Substitutions in a minibinder against a Chloroflexota bifunctional nuclease family protein

Target sequence: MVRCVVESLRQHPDTKQNAVLLKDASGAVLPIMIGPDTASAIAGALTGNKSERPLTHDLLLSAFEKLGVRVARVGITGFVPFNDPKQTGGVFYATLYLERESERIEVDSRPSDAIALAVRTGAPIDVDDAIFAKSSVKPAV

Starting binder, 64 residues: QPYYSPEMAKKIKAQLRAIMKFAREIGDKDLEARARKVYDNKGANPFPADILQEDVEEKRKAMQ

Here is the predicted structure of the unmutated complex.
């Protein structure tokens, strides 16, 4: 596993697609494409903006707290290529690693939701070694 | 699934070839290798190519 932090959120100027950029200790960056709703959720958590009503991720964390569940860490743990030879790329998958009184619980998640929870809780973000090695980009030295 | 179209993949590959050409022209072996890695990954994701394009623009500015 490669330990990462959220470097930034970006919107592509031409396609208007959103990505969250995860950065490792070496400065290599893994961009993960995400939807606009979860991009807003991650952006709000990073800037400390509060809504007068709980957002969906805030509601989920309130339920975890009431149930004695904590987010121990999140992981980018899967990549599934598209099953069409004319298409390139694929879909990233995440895992929530939850704990309750030493019980370990794993929940499948979209990367965007896992990262939104990690930013809110301070939980560490890890990426599978093979996934990071294949899909990361190192910026200018 | 429109963001993963063959047309988008063509545009991204063309951008990466231009980046590799620029890197060879200025003798930047590291930039060329990074662009080739993204090209060989065959992703339709525009963000790796866009990140490398920012490096190209910074290097062009430094050469002025």
């Amino acid at each position: 596993m490669v330990r990462c932090v959220v470097e930034s959120l970006r919107q592509h100027p031409d396609t208007k697609q959103n990505a969250v950029l995860l950065k490792d200790a070496s400065g290599a960056v893994l961009p993960i494409m995400i939807g606009p709703d979860t991009a807003s959720a991650i952006a709000g958590a990073l800037t400390g903006n509060k809504s007068e009503r709980p957002l969906t991720h805030d509601l989920l964390l309130s339920a975890f707290e009431k149930l004695g569940v904590r987010v121990a860490r999140v992981g980018i743990t899967g990549f599934v290529p598209f099953n069409d030879p004319k298409q390139t790329g694929g879909v990233f998958y995440a895992t929530l690693y939850l704990e309750r009184e030493s019980e370990r619980i794993e929940v499948d998640s979209r990367p965007s939701d896992a990262i939104a929870l990690a930013v809110r809780t301070g939980a560490p973000i890890d990426v599978d070694d093979a996934i990071f090695a294949k899909s990361s980009v190192k910026p200018a030295v | 699934q429109p963001y993963y179209s063959p047309e988008m993949a063509k545009k991204i590959k063309a951008q990466l070839r231009a980046i590799m050409k620029f890197a060879r022209e200025i003798g930047d072996k590291d930039l060329e290798a990074r662009a080739r890695k993204v090209y060989d990954n065959k992703g339709a994701n525009p963000f790796p190519a866009d990140i490398l394009q920012e490096d190209v623009e910074e290097k062009r500015k430094a050469m002025q």

The site on the target comprised strand residues including R10, H12, V29, P31 and M33, a loop from F82 to G89, and the C-terminal stretch from A133 to V141. All structures and binding effects came from computation rather than experiment. Each variant was compared with the template, the best design up to that point.

1. K42L/P46L placed leucines in the binder's loop before helix 3 and in that helix. The starting design could not be reliably positioned on the target, so its residues had no assignable contacts. Predicted affinity fell. The variant was not reliably positioned either.

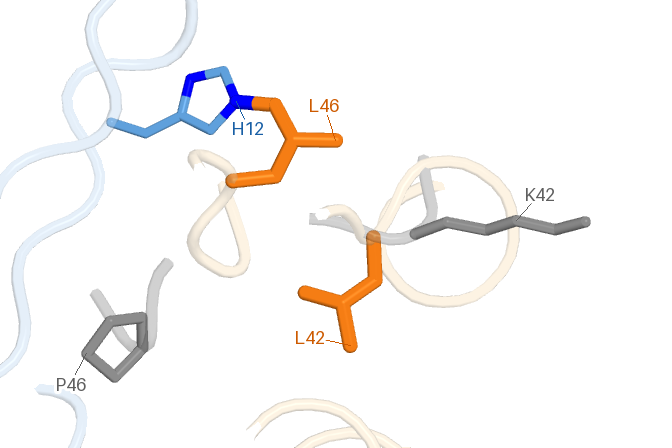
K42L/P46L near target H12, with the old binder laid onto the new pose, old side chains gray, new ones orange and target residues blue. Dashes in these pictures mark polar contacts in a single prediction; some don't hold up in repeat predictions, and the text doesn't count them.

2. Y3L/R34Q/G43Q altered the N-terminal segment, helix 2 and the following loop of the starting design. The variant came out behind in the prediction, with no defined interface to explain why.

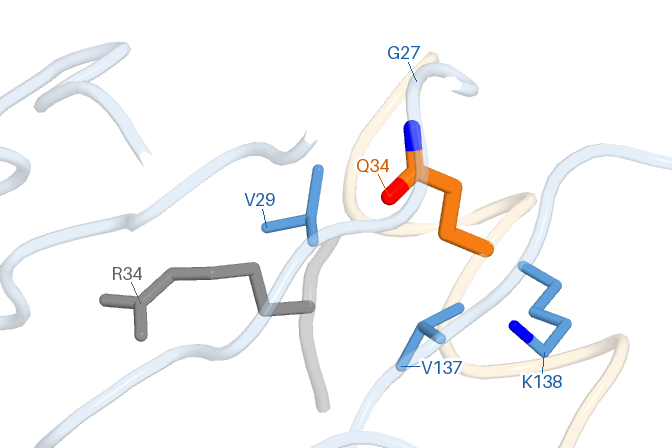
R34Q near target G27, V29, V137 and K138, with the old binder superimposed on the new pose.

3. Y4D/A44I exchanged an N-terminal aromatic ring for a carboxylate and enlarged a loop alanine. The pair was predicted to be deleterious, and the binding mode remained uncertain.

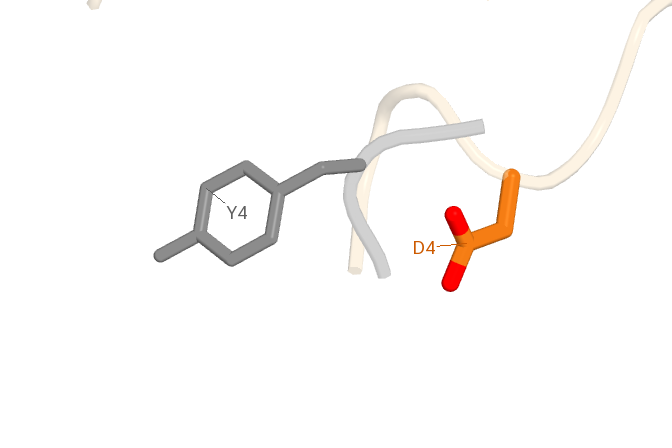
Y4D, with the old binder superimposed on the new pose and no target residue nearby.

4. A9K/D50S/E58F added a positive charge to helix 1 and removed two negative charges from helix 3. Predicted affinity dropped, again without interpretable contacts.

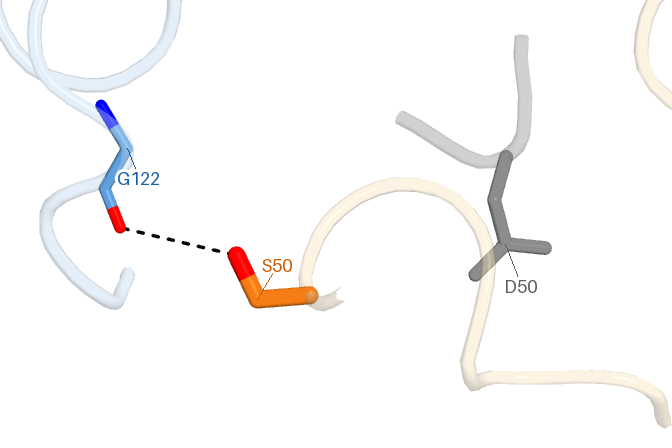
D50S near target G122, with the old binder superimposed on the new pose.

5. Y3P/P48Q introduced a proline near the N terminus and removed one from helix 3. Predicted affinity rose, and the variant became the template. The binder now adopted a defined pose: P3 lay against target F82 and Q87, while Q48 contacted target P31 and V137 and hydrogen-bonded to the S135 backbone. Either a stiffer N terminus or the new amide may have helped.

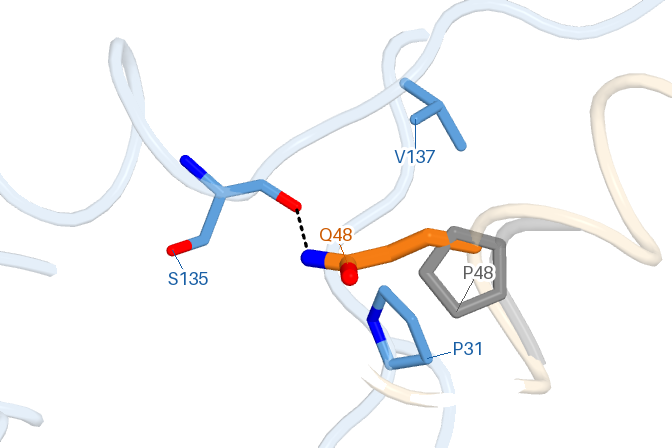
P48Q with target P31, S135 and V137.

6. D50L/I51L/L52Q changed consecutive residues of helix 3. D50 had hydrogen-bonded to target H12, I51 had covered target V29, P31 and V137, and L52 had also met V137. The combination was predicted to be severely damaging. No reliable pose remained, possibly because reshaping I51 and making position 52 polar disrupted the fit to this hydrophobic patch.

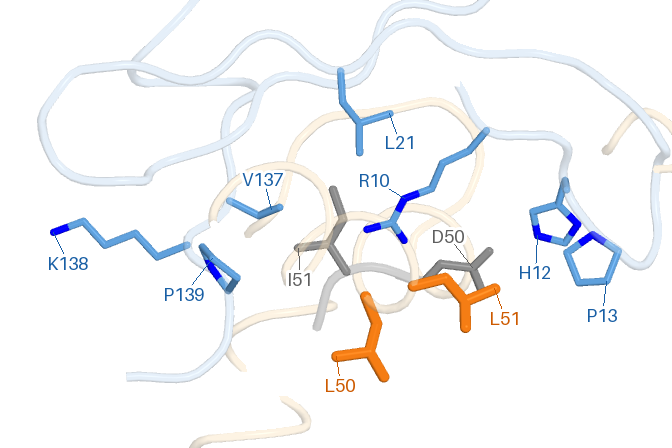
D50L/I51L near target R10, H12, L21 and V137, with the variant superimposed on the earlier pose.

7. A44T/F47D replaced a loop alanine, whose backbone bonded to target T88 and G89, and a helix 3 phenylalanine nestled among target R10, H12, A19, P31, M33 and their neighbours. Predicted affinity fell steeply, and the pose became uncertain. Aspartate probably could not replace a broad nonpolar ring there, although the branched threonine may have contributed.

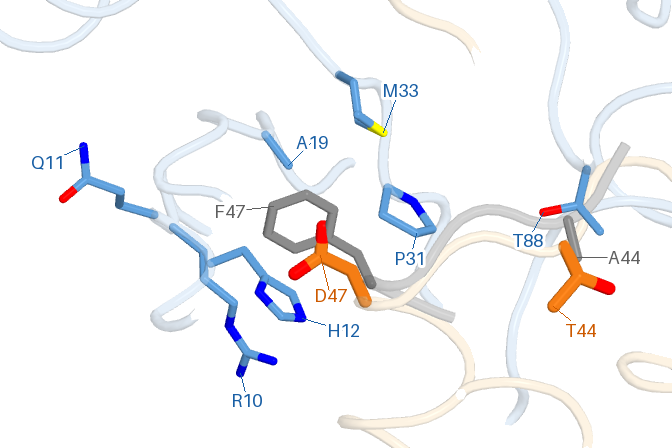
A44T/F47D with target R10, H12, A19, P31, M33 and T88.

8. P2N/E58A affected peripheral residues: N-terminal P2 grazed target Q17 and F82, and E58 in helix 3 grazed target A140. The variant came out far ahead in the prediction and became the template. Neither new residue made a persistent contact. However, binder Q1 reached target T15 and binder P3 reached target Q17 and M33, while some contacts with target T88 disappeared. The benefit may have been indirect, through a repositioned N terminus.

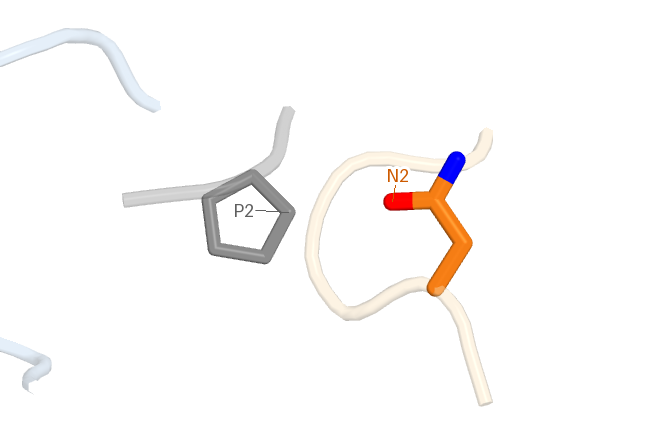
P2N, with the old binder superimposed on the new pose and no target residue within reach.

9. Y4K/K42W changed two binder loop residues. Y4 had rested on target M33, F82 and G89, and K42 had hydrogen-bonded to the target backbone at F82, D84 and Q87. A large fall in predicted affinity followed. Of the tyrosine's packing partners, K4 kept only F82; W42 lay against target P85, Q87 and T88 without the lysine's side-chain bonds. An indole presumably could not engage several carbonyls as an ammonium group can.

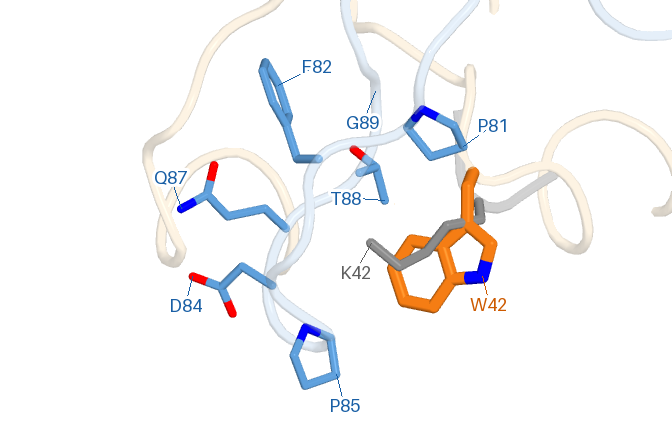
K42W with target F82, D84, P85, Q87 and T88.

10. I12V/K13M/Q48N altered two helix 1 residues that only brushed target T88 and shortened the glutamine contacting target P31, S135 and V137. The set was predicted to be strongly deleterious. N48 preserved the glutamine's contacts, and V12 and M13 made no lasting ones. Binder N45 lost its bond to target P31, but the contacts did not clearly explain so large an effect.

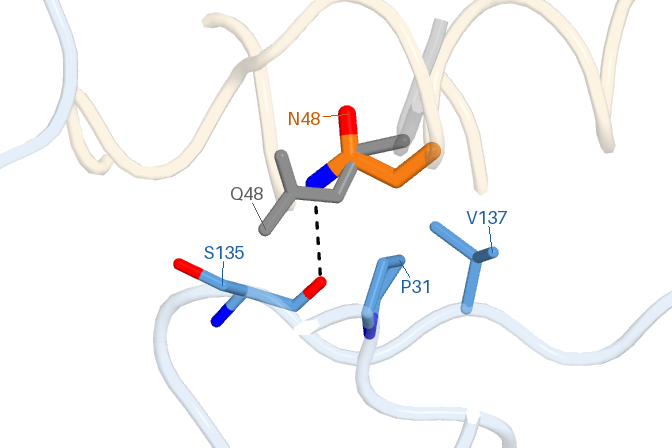
Q48N with target P31, S135 and V137.

11. N45D/F47M replaced the loop asparagine, which bonded to the target P31 backbone and touched M33, and the phenylalanine lying across the target's strands. The variant finished far behind in the prediction. D45 scarcely reached the target, and M47 covered less of it, although binder D50 gained a salt bridge with target R10. Loss of the amide's hydrogen-bond donor and loss of the flat ring were both plausible causes.

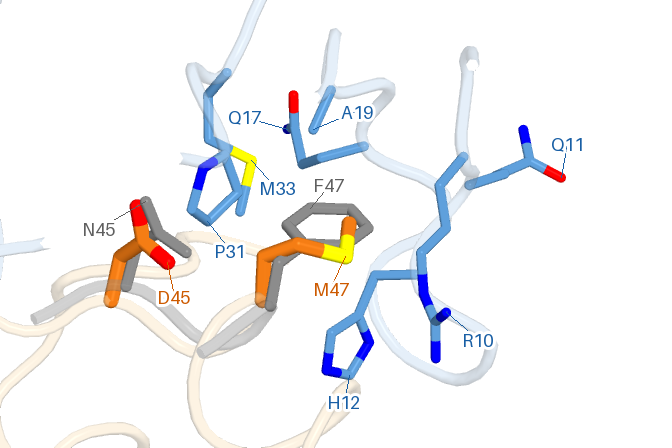
N45D/F47M with target R10, H12, A19, P31 and M33.

12. E7D/P46S/D55E changed a helix 1 residue without stable contacts and two helix 3 residues: P46, against target M33, and D55, at the edge of target A140. The combination was predicted to be beneficial and was carried forward. E55 packed against A140, S46 only skimmed target H12, D7 stayed free, and binder D50 lost its bond to H12. Glutamate's longer reach may have helped, but its effect was not isolated.

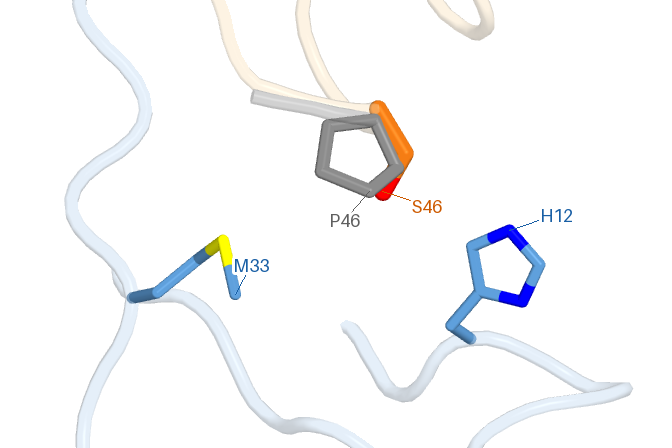
P46S with target H12 and M33.

13. R34L/L52F removed a helix 2 arginine that lay along target K138 and bonded to its backbone, and enlarged the leucine on target V137. Predicted affinity fell sharply. L34 hardly reached K138; F52 retained V137, but binder I51 lost target V29 and P31. The arginine's grip was probably missed, and the bulkier ring may have displaced its neighbour.

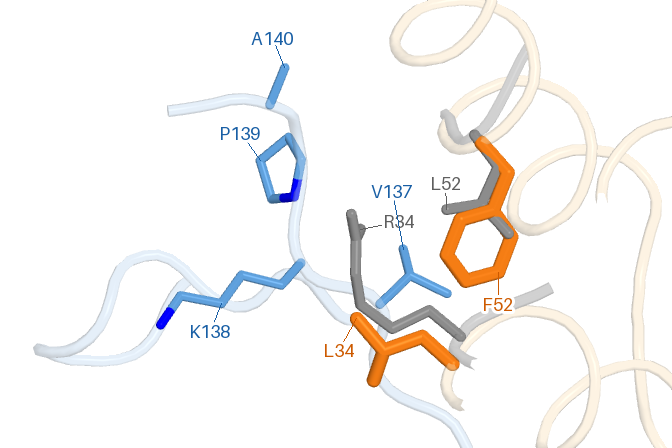
R34L/L52F with target V137, K138, P139 and A140.

14. Y4E/R34N replaced the tyrosine on target M33, F82 and G89 and the arginine on target K138. The pair was predicted to be highly damaging. E4 shifted to target T88, binder P3 left target Q17 and M33, and N34 kept the bond to K138 without the packing. This suggested that hydrogen bonds could not compensate for the lost side-chain surface.

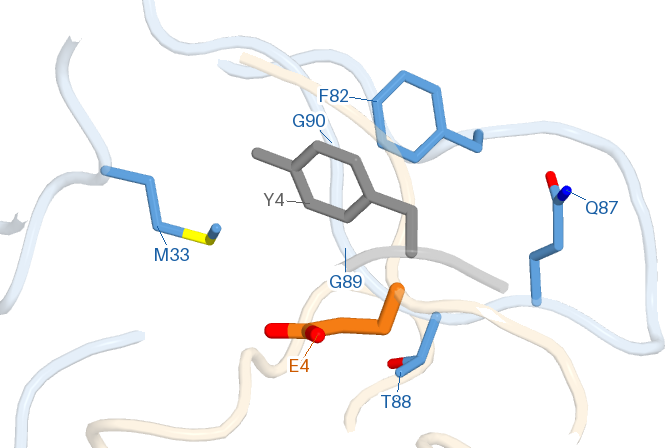
Y4E with target M33, F82, T88 and G89.

15. K42E/A44L reversed the charge of the lysine bonded to target F82, D84 and Q87 and enlarged the alanine beside target T88 and G89. The prediction placed this variant far behind. Both positions kept their main-chain bonds and L44 packed against T88, but E42 touched target P81 and lacked the lysine's side-chain bonds. A carboxylate was probably a poor partner for backbone carbonyls.

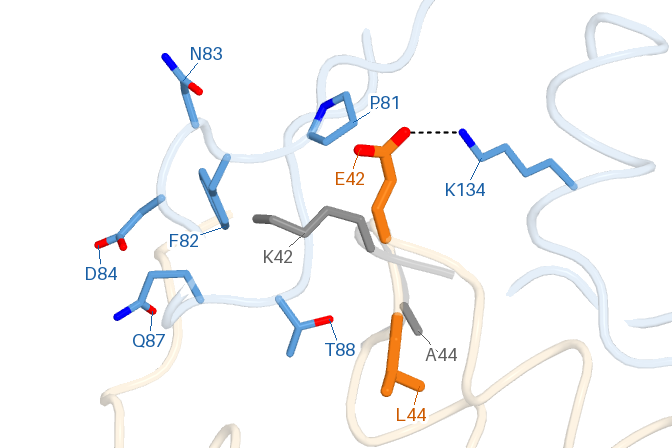
K42E/A44L with target P81, F82, D84, Q87 and T88.

16. A44S/Q48S put serines in place of the same alanine and of the glutamine on target P31, S135 and V137. The pair was predicted to be roughly neutral, and the template was retained. S44 preserved the main-chain bonds, whereas S48 made only marginal contact. New hydrogen bonds from binder N41 to target S135 and binder D30 to target V141 may have offset the loss.

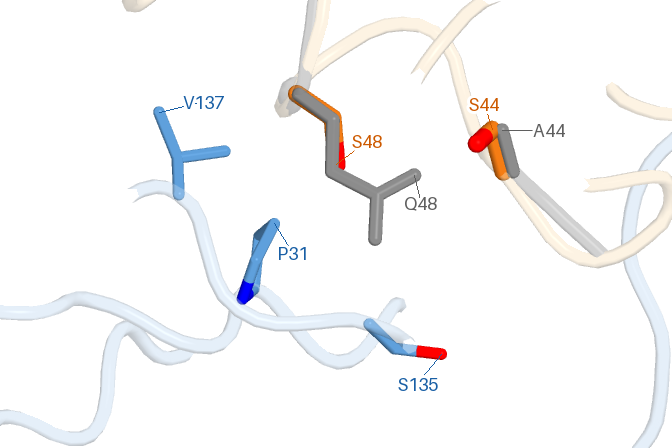
A44S/Q48S with target P31, S135 and V137.

17. Q48D/I51V changed two helix 3 residues that shared target P31 and V137. Predicted affinity fell greatly, and the binder could no longer be placed reliably. A charge beside this nonpolar patch, a shorter side chain over it, or both may have been responsible.

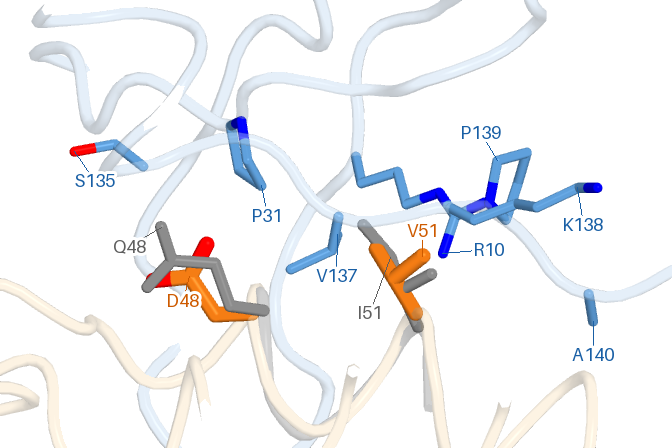
Q48D/I51V with target P31, S135, V137 and K138.

18. N41G/Q48M removed two amides: loop residue N41 had packed against target K134 and bonded to its backbone, and Q48 had bonded to target S135. The variant was predicted to be markedly deleterious. M48 kept the packing without the bond, G41 only brushed target T88, and binder K42 lost its bonds to target F82 and D84. Since serine had been tolerated at 48, a loop loosened by glycine was a plausible cause.

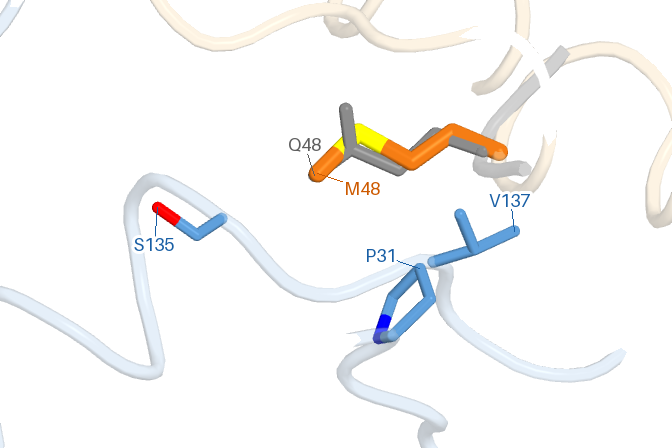
Q48M with target P31, S135 and V137.

The best design was variant 12, which carried P2N/Y3P/E7D/P46S/P48Q/D55E/E58A. It had a confidently modelled interface and far higher predicted affinity than the starting binder.

Final sequence: QNPYSPDMAKKIKAQLRAIMKFAREIGDKDLEARARKVYDNKGANSFQADILQEEVEAKRKAMQ

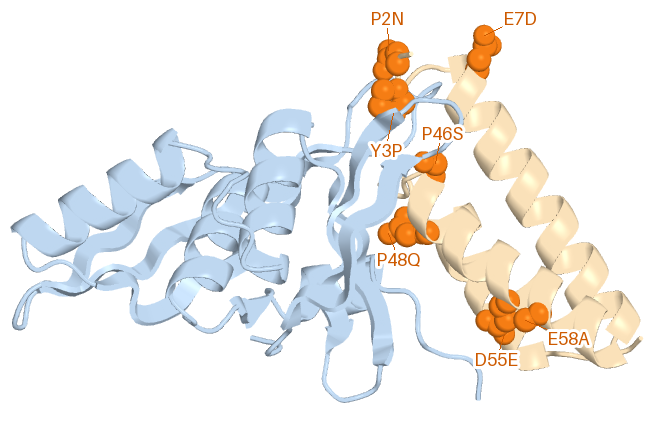
The final complex, with the target pale blue, the binder pale orange and side chains differing from the start as orange spheres.

Overall, the predictions favored aromatic F47 across the target's strands, aliphatic I51 and L52 on the patch around target V137, and P3 and aromatic Y4 beside target M33. They also favored hydrogen-bond donors facing the target backbone: binder K42 at the F82–G89 loop, N45 at P31, N41 at K134 and the long R34 at K138. Binder position 44 suited small alanine or serine, and position 48 glutamine or serine. Changes to avoid, according to the predictions, included acidic residues at 4, 42, 45, 47 or 48, loss of either aromatic ring, glycine at 41, and reshaping of 51 or 52. Because substitutions were always made in combination, each single-position preference remained an inference.